Redesigning a minibinder against a YciI family protein

The target was a YciI family protein from Alphaproteobacteria, or possibly one domain of it: MKYMILLYAEPDRNPTPGTPEFDTMMAEFFNLDARMKDRATVIAGEGLLGAETATTVRQRDGHVVTLDGPFAETREHLGGFYLIEAATLEDAQAFAAAVPVARYGAVEVRPVEVFE

The starting binder had 93 residues: MKREELRELAKKYYKKMSKIIVEAELNGELPWNYFFGGFFVFIRMLRLLNPEDPEKANEVYERFSKFSRKTSDIEELLRAFLKLIGELIEFFK

Structure prediction before any mutation:
Amino acid sequence: MKYMILLYAEPDRNPTPGTPEFDTMMAEFFNLDARMKDRATVIAGEGLLGAETATTVRQRDGHVVTLDGPFAETREHLGGFYLIEAATLEDAQAFAAAVPVARYGAVEVRPVEVFE
Amino acid sequence: MKREELRELAKKYYKKMSKIIVEAELNGELPWNYFFGGFFVFIRMLRLLNPEDPEKANEVYERFSKFSRKTSDIEELLRAFLKLIGELIEFFK
Repeated sequence: MKYMILLYAEPDRNPTPGTPEFDTMMAEFFNLDARMKDRATVIAGEGLLGAETATTVRQRDGHVVTLDGPFAETREHLGGFYLIEAATLEDAQAFAAAVPVARYGAVEVRPVEVFE
Repeated sequence: MKREELRELAKKYYKKMSKIIVEAELNGELPWNYFFGGFFVFIRMLRLLNPEDPEKANEVYERFSKFSRKTSDIEELLRAFLKLIGELIEFFK
């Protein structure tokens, strides 16, 4: 089963570089695959640039409308993702809980549709 | 993953990091989201390297970790990412 793991950051809550909390966060990201190898396999993942670099595109009545910024105006911004393979939703949720952003923002787990 | 593929990924990530630094400098401030953008590029490179050369991946991680304890200046941290990725490009030669 594939799951999208969506990382929503709250910028004001992130650990400050040079603190023990920051060191822990770095180690947790660096070691995530190894720590969670019995629960999930990371297929892909990327960090995103800040929400101020986003554009939102719609098409209405044959017209393309492009707006600067993300679709949703929220304090929590999509900052990255993982695509994982996990046997169960519980394993995917365990993976999400192991991502440091779960402490400083939110991590969304979304099952990927399987056709076969 | 072959060393050639890792070298090309390192070049791609070097370009991404360079763009992040330029954009951060143009804004006159280095907001936290630019740092996380750079950090994810750096960690992604190390995660891809780790299965192929765990010793090198850990060495690069530890060098950054040690440097990050000496400064909280986001521009210095971003430039450290750039330097370390650049060294990986040469390492994969």

Let's begin with the site. On the target, Phe22, Met25, Met26, Phe29 and Phe30 formed a hydrophobic helical face beside a loop running from Asn14 to Gly18. The acidic Asp23, Asp33, Glu46 and Glu52 offered polar partners. The binder met this surface mainly with its second helix, supported by its third.

The structures and binding effects were all predicted by computation, not measured. Each variant was made from the best design so far, which we'll call the baseline, and compared with it.

1. Introduced into the binder, Arg44→Asn gave a greatly improved predicted affinity. On the second helix, arginine had formed a salt bridge with target Glu46 and a hydrogen bond to the Gly45 backbone. Asparagine kept only the hydrogen bond, while binder Phe35 gained contact with target Pro17, and binder Phe39 with target Phe22 and Met25. The shorter side chain may have let the helix settle better. This became the baseline.

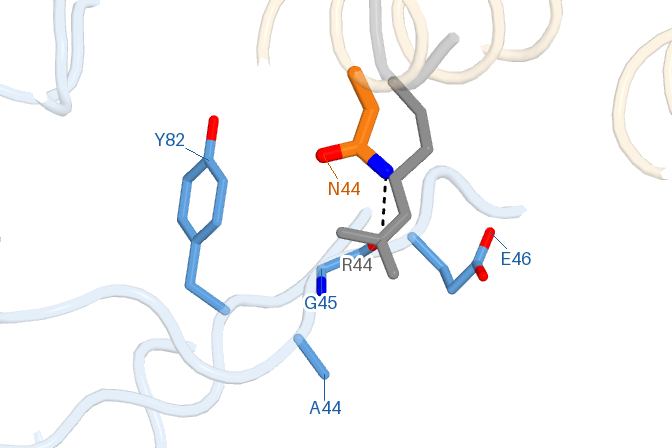
Arg44→Asn is shown with the old side chain in gray, the new in orange, and target residues including Gly45, Glu46 and Tyr82 in blue. These views use one predicted model apiece and draw its polar contacts as dashes; a bond that most other predictions lack is treated as absent in the text.

2. Against the baseline, Phe40→Met was predicted to leave binding about the same. In the middle of the second helix, methionine kept the ring's contacts with target Phe29 and Gly47 and traded Glu46 and Tyr82 for Leu7. A flexible hydrophobic chain apparently could stand in here, but the baseline stayed.

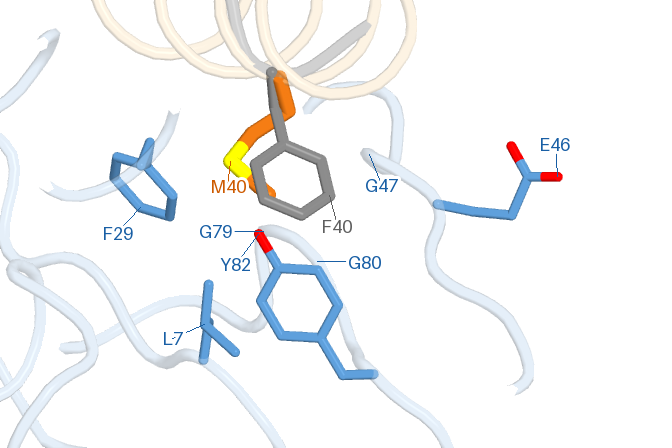
Phe40→Met is shown with target Leu7, Phe29, Gly47 and Tyr82.

3. Given Asn33→Leu, Phe40→Trp, Ala57→Tyr and Tyr61→Val, the model expected greatly diminished binding. It could not place the binder reliably, so the new contacts were unknown. Leucine could not reproduce Asn33's hydrogen bond to target Glu52, and larger rings may have crowded target Phe29 and Phe30. No single change could be blamed, and none was kept.

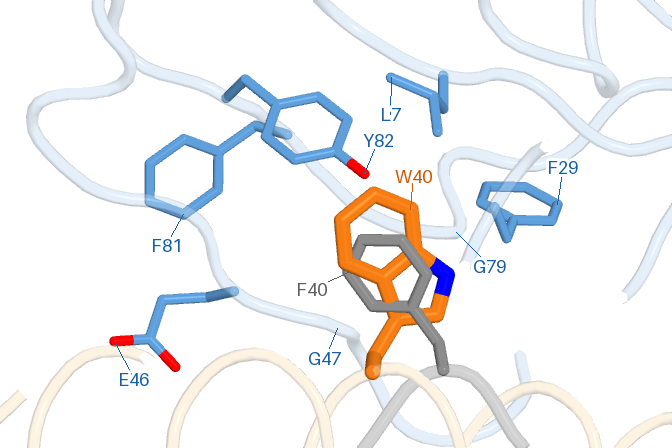
Phe40→Trp is shown with target Phe29, Glu46, Gly47 and Tyr82.

4. Following Phe36→Leu, the binder was predicted to bind more weakly. The second-helix ring had rested against Asn14 in the target's loop, whereas leucine only grazed target Ala9. Reaching that loop seemed to take a broader, aromatic side chain, and Phe36 stayed.

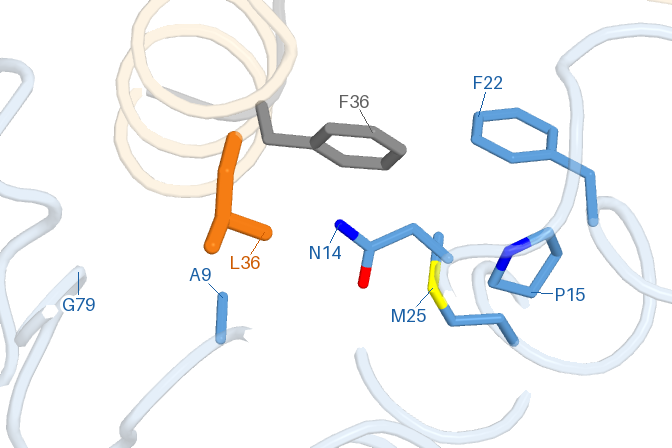
Phe36→Leu is shown with target Ala9, Asn14, Phe22 and Met25.

5. Phe36→Tyr, Ser65→Ala and Arg79→Tyr were, by prediction, a probable wash. Tyr36 kept target Asn14, reached Met25 and hydrogen-bonded to the Pro15 backbone. Binder position 65 remained marginal, and position 79 had no lasting contact. The added interactions brought no clear net benefit, so the baseline stood.

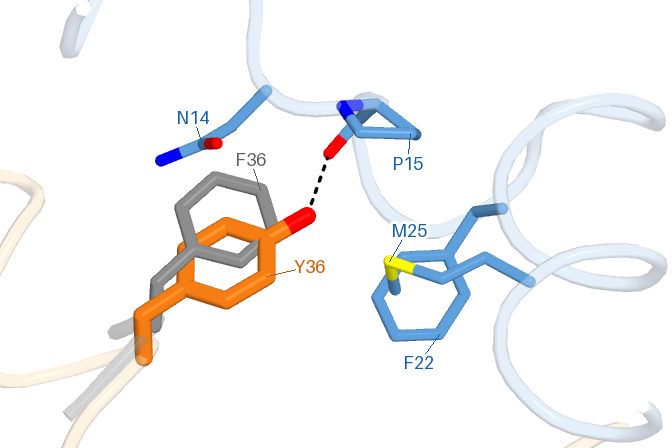
Phe36→Tyr is shown with target Asn14, Pro15, Phe22 and Met25.

6. Introduced together, Leu30→Lys, Phe36→Trp, Gly37→Glu and Leu48→Lys improved the computed affinity. Trp36 spread beyond target Asn14 to Pro15, Phe22 and Met25. Glu37 hydrogen-bonded to the target's Gly50 backbone, despite the like charge of Glu52 nearby. Lys48, where leucine had made no stable contact, bonded to the target's Gly45 backbone and paired with Glu46. Lys30, in a binder loop, stayed out of the interface. Any of the second-helix changes could have helped, and all four changes entered the baseline.

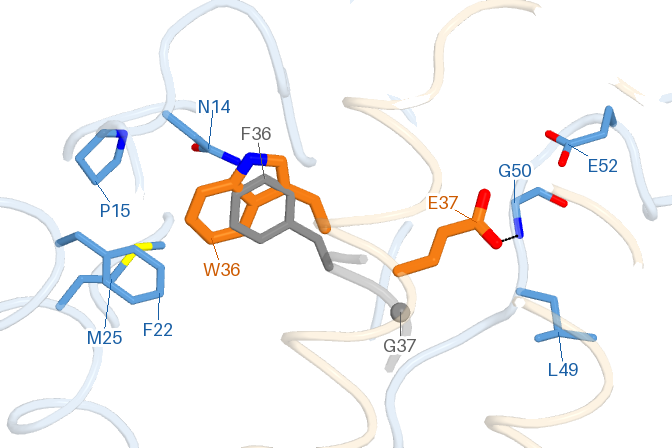
Phe36→Trp and Gly37→Glu are shown with target Asn14, Phe22, Met25, Gly50 and Glu52.

7. Against that baseline, Trp36→Asn, Glu37→Ile and Arg47→Asn were predicted to make a poorer binder. Asn36 exchanged tryptophan's broad packing for a hydrogen bond to the target's Leu48 backbone, and Ile37 gave up the bond to target Gly50. Asn47 still touched target Asp33 but lost the salt bridge and the contact with Tyr82. The binder also shifted, and the variant was dropped.

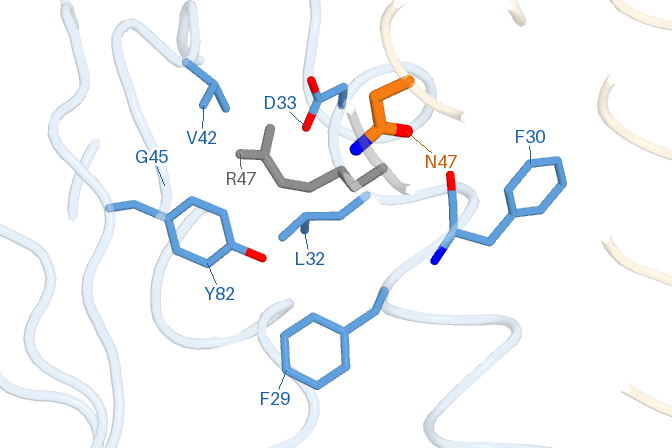
Arg47→Asn is shown with target Phe29, Asp33 and Tyr82.

8. Given Phe40→Thr, Ile43→Val, Leu46→Met and Ser68→Ala, expected binding fell sharply. Phe40 had lain against target Met25, Phe29 and Val101, but threonine reached only Gly47. Val43 lost target Met26, while Met46 kept target Phe30 and position 68 stayed peripheral. Lost hydrophobic bulk at the center was a plausible cause, and the baseline held.

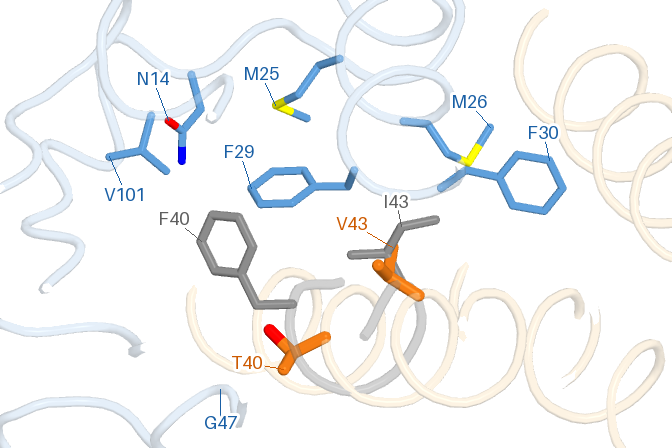
Phe40→Thr and Ile43→Val are shown with target Met25, Met26, Phe29 and Val101.

9. Following Tyr13→Glu, Tyr34→Leu, Glu37→Lys and Arg47→Gly, modelled binding was much weaker. In that order, the changes removed hydrogen bonds to target Glu46, Glu52 and the Gly50 backbone, and the salt bridge to Asp33. These polar contacts probably mattered collectively, though glycine may also have loosened the second helix. Nothing was carried forward.

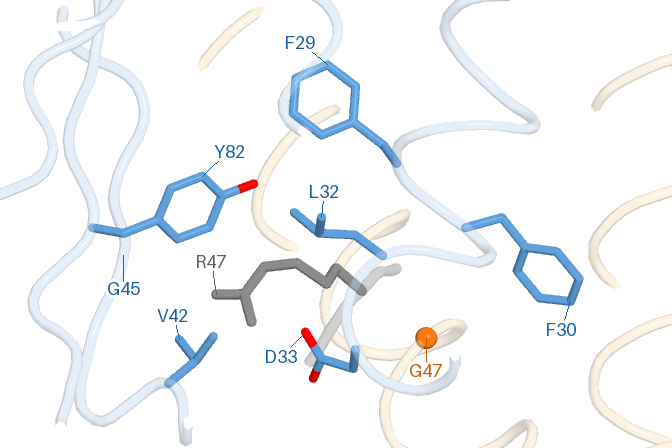
Arg47→Gly is shown with target Phe30, Asp33 and Tyr82.

10. Tyr61→Trp was computed to be a probable impairment. From the third helix, either ring covered target Met26, Ala27 and Phe30, but only tyrosine hydrogen-bonded to the Ala27 backbone. The binder also moved, losing first-helix contacts with target Glu46 and Leu49. Tyrosine's size and hydroxyl seemed the better fit, and it stayed.

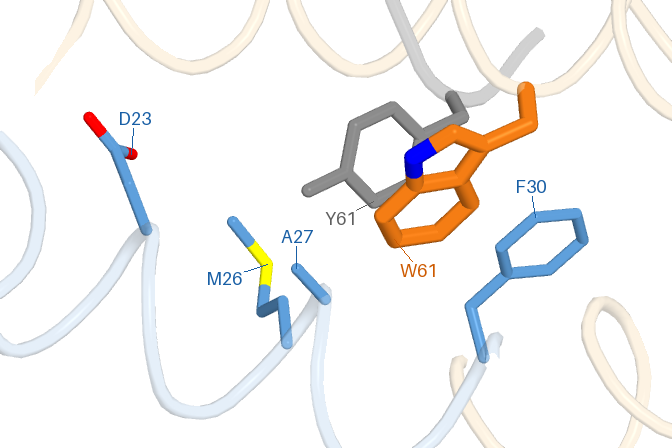
Tyr61→Trp is shown with target Met26, Ala27 and Phe30.

11. Introduced into the binder, Glu37→Asp, Ala57→Arg, Ser65→Gln and Arg69→Tyr severely compromised the predicted affinity. On the third helix, Tyr69 replaced a salt bridge to target Asp23 with a hydrogen bond, and elsewhere binder Trp32 lost its hold on target Pro11. Yet the changed positions mostly kept their partners, so the contacts did not fully explain so large a drop. The variant was set aside.

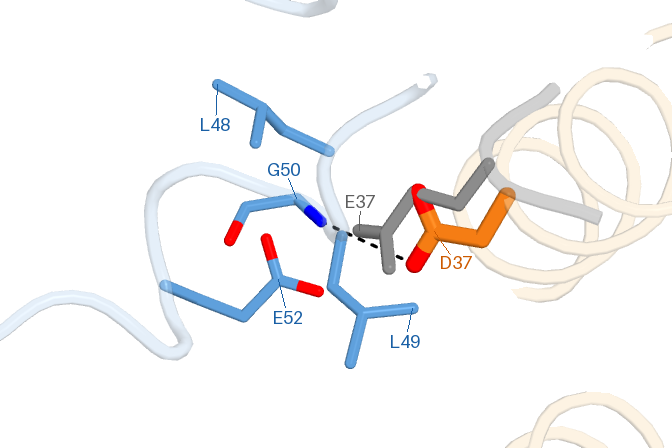
Glu37→Asp is shown with target Leu49, Gly50 and Glu52.

12. Against the baseline, Gly28→Pro, Pro51→Lys and Ser65→Ala were predicted to make a better binder. Lys51 reached target Asp33, which proline had not, while Pro28 made no lasting contact and Ala65 only brushed target Met26. Binder Ser68 also gained a backbone-to-backbone hydrogen bond with target Gly18. Removing proline from a helix and adding one to a loop may have steadied the fold. The three changes joined the baseline together.

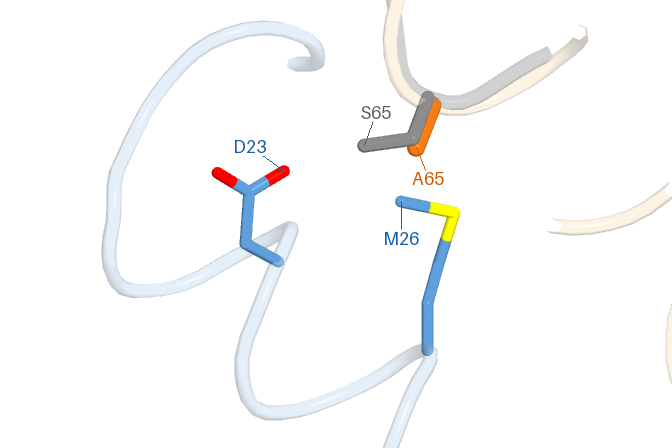
Ser65→Ala is shown with target Asp23 and Met26.

13. Given Trp32→Met, Trp36→Tyr and Lys66→Ser, the model expected essentially unaltered binding. Early in the second helix, Met32 kept target Pro17 but lost Pro11 and Pro15. Tyr36 preserved most of tryptophan's packing and added a hydrogen bond to the target's Pro15 backbone, perhaps compensating. Binder position 66 stayed outside the interface, and the baseline was retained.

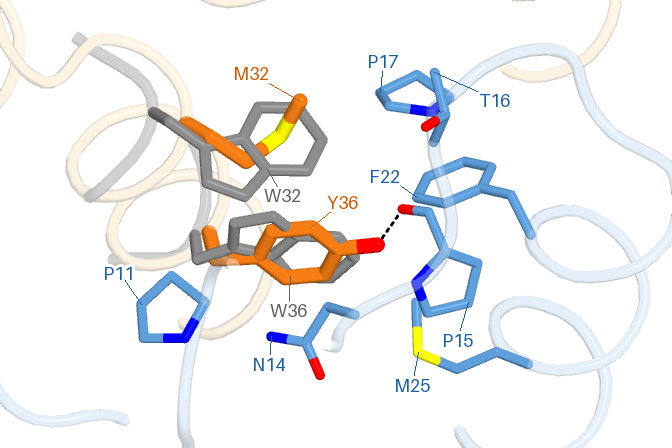
Trp36→Tyr and Trp32→Met are shown with target Pro11, Pro15, Pro17 and Phe22.

14. Following Asn44→Arg, the binder was predicted to hold the target more weakly. Arginine recovered its salt bridge with target Glu46 but lost the bond to the Gly45 backbone, and binder Tyr13 and Ile20 lost their contacts. Asparagine had now beaten arginine in two backgrounds, suggesting that a compact fit mattered more here than charge. Asn44 stayed.

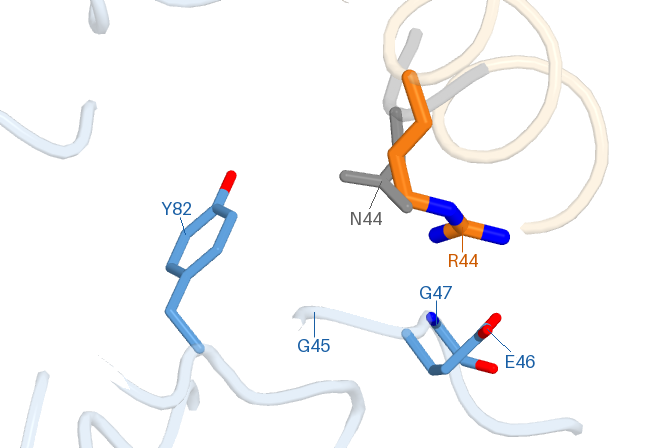
Asn44→Arg is shown with target Gly45, Glu46, Gly47 and Tyr82.

15. Phe35→Arg, Lys51→Glu and Tyr61→Ile were, by prediction, a probable severe impairment. No reliable arrangement of the complex emerged, leaving only the old contacts as clues. The changes removed rings that had covered target Pro17, Phe22, Met26 and Phe30, and put a negative charge where lysine had met target Asp33. Any of these could have hurt, and none was kept.

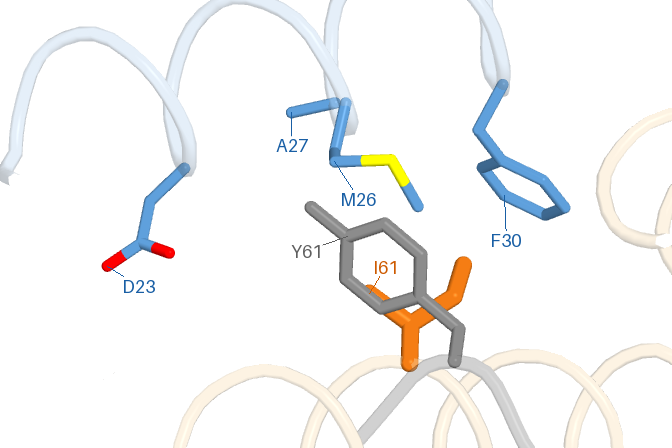
Tyr61→Ile is shown with target Met26, Ala27 and Phe30.

16. Introduced alone, Val41→Leu roughly conserved the computed affinity. Both side chains lay against target Gly47 from the second helix. The extra carbon found no new partner, which may explain the tie, and valine remained.

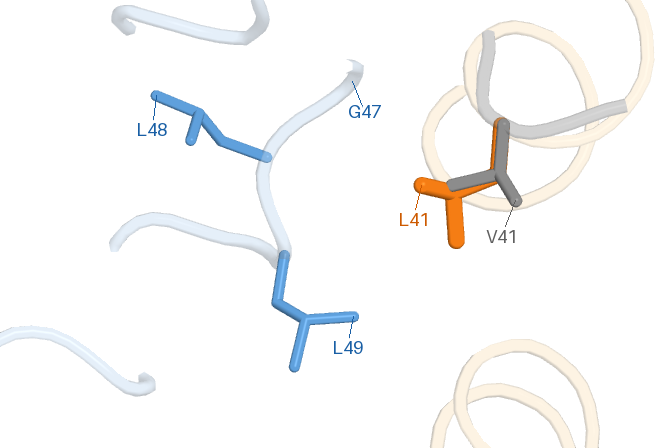
Val41→Leu is shown with target Gly47, Leu48 and Leu49.

17. Against the baseline, Trp32→Ala, Trp36→Tyr, Glu37→Asp and Phe40→Gln were predicted to leave a poorer binder. Ala32 let go of the target's prolines, and polar Gln40 only skimmed target Phe29 and Gly47. Tyr36 and Asp37 preserved most of their predecessors' contacts, so lost hydrophobic packing at 32 and 40 seemed the likelier cause. The baseline stood.

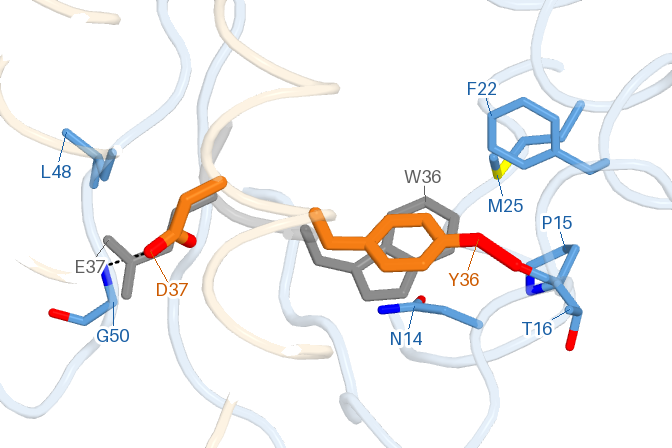
Trp36→Tyr and Glu37→Asp are shown with target Asn14, Pro15, Phe22 and Gly50.

18. Given Trp32→Ala, Trp36→Phe and Phe40→Gln, expected binding was diminished. Ala32 made only glancing contact, Phe36 lost target Pro11 and Pro15, and Gln40 retained only target Phe29. Seeing Ala32 and Gln40 in another weaker variant strengthened the suspicion against them without separating their effects. These changes were also dropped.

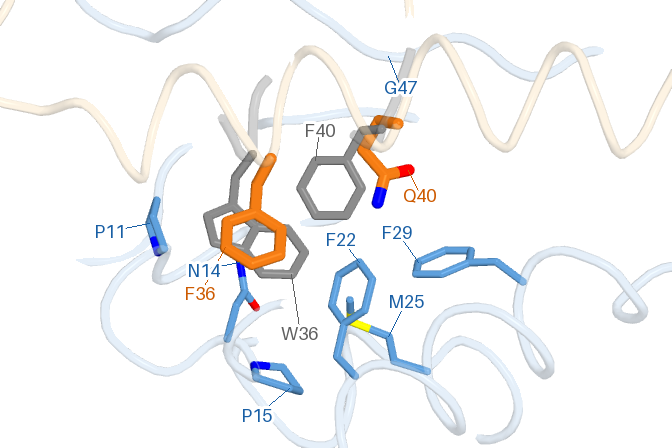
Trp36→Phe and Phe40→Gln are shown with target Asn14, Phe22, Met25 and Phe29.

19. Following Lys16→Thr, the binder was predicted to bind about as strongly as before. This first-helix position lost its salt bridge to target Glu46, but binder Lys12 and Lys48 also paired with that residue, and binder Lys51 gained a bridge to target Asp33. Either may have cushioned the loss. Lys16 stayed.

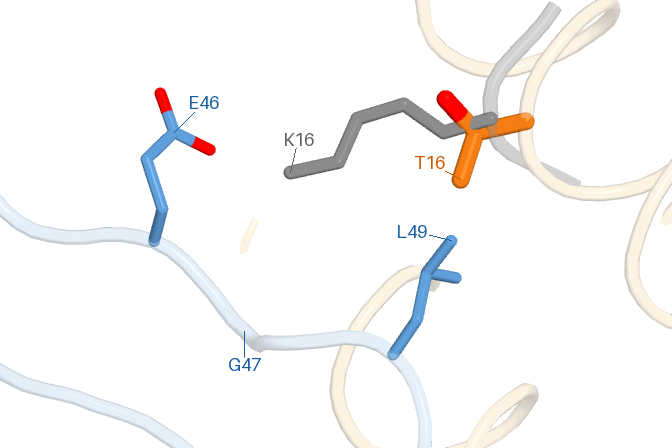
Lys16→Thr is shown with target Glu46, Gly47 and Leu49.

The best design overall was variant 12, predicted to bind far better than the start, with a confidently modelled interface. It carried Gly28→Pro, Leu30→Lys, Phe36→Trp, Gly37→Glu, Arg44→Asn, Leu48→Lys, Pro51→Lys and Ser65→Ala.

Its sequence was: MKREELRELAKKYYKKMSKIIVEAELNPEKPWNYFWEGFFVFINMLRKLNKEDPEKANEVYERFAKFSRKTSDIEELLRAFLKLIGELIEFFK

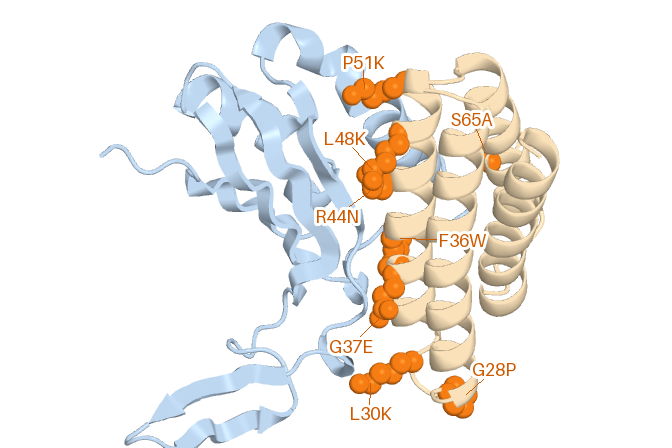
The final complex is shown with the target in pale blue, the binder in pale orange, and side chains that differ from the start as orange spheres.

So what did this target want? The predictions favored a large hydrophobic center, with binder Phe39, Phe40, Ile43, Leu46, Tyr61 and Phe64 covering the target's helical face, and binder Trp32, Phe35 and Trp36 meeting the adjoining proline-rich stretch. Position 36 suited an aromatic ring, position 40 accepted phenylalanine or methionine, and position 61 preferred tyrosine.

Around that center, they favored hydrogen bonds to the target's backbone, with compact Asn44 the only gain traced to a single change. Binder Glu37, Lys48 and Lys51 arrived in successful combinations, and the best design set Arg47, Lys48, Lys51 and Arg69 against the target's acidic residues.

The predictions argued against arginine at binder position 44, leucine at 36 and tryptophan at 61. Less directly, because other changes came with them, they also disfavored small or polar residues at 40, alanine at 32 and the loss of Arg47.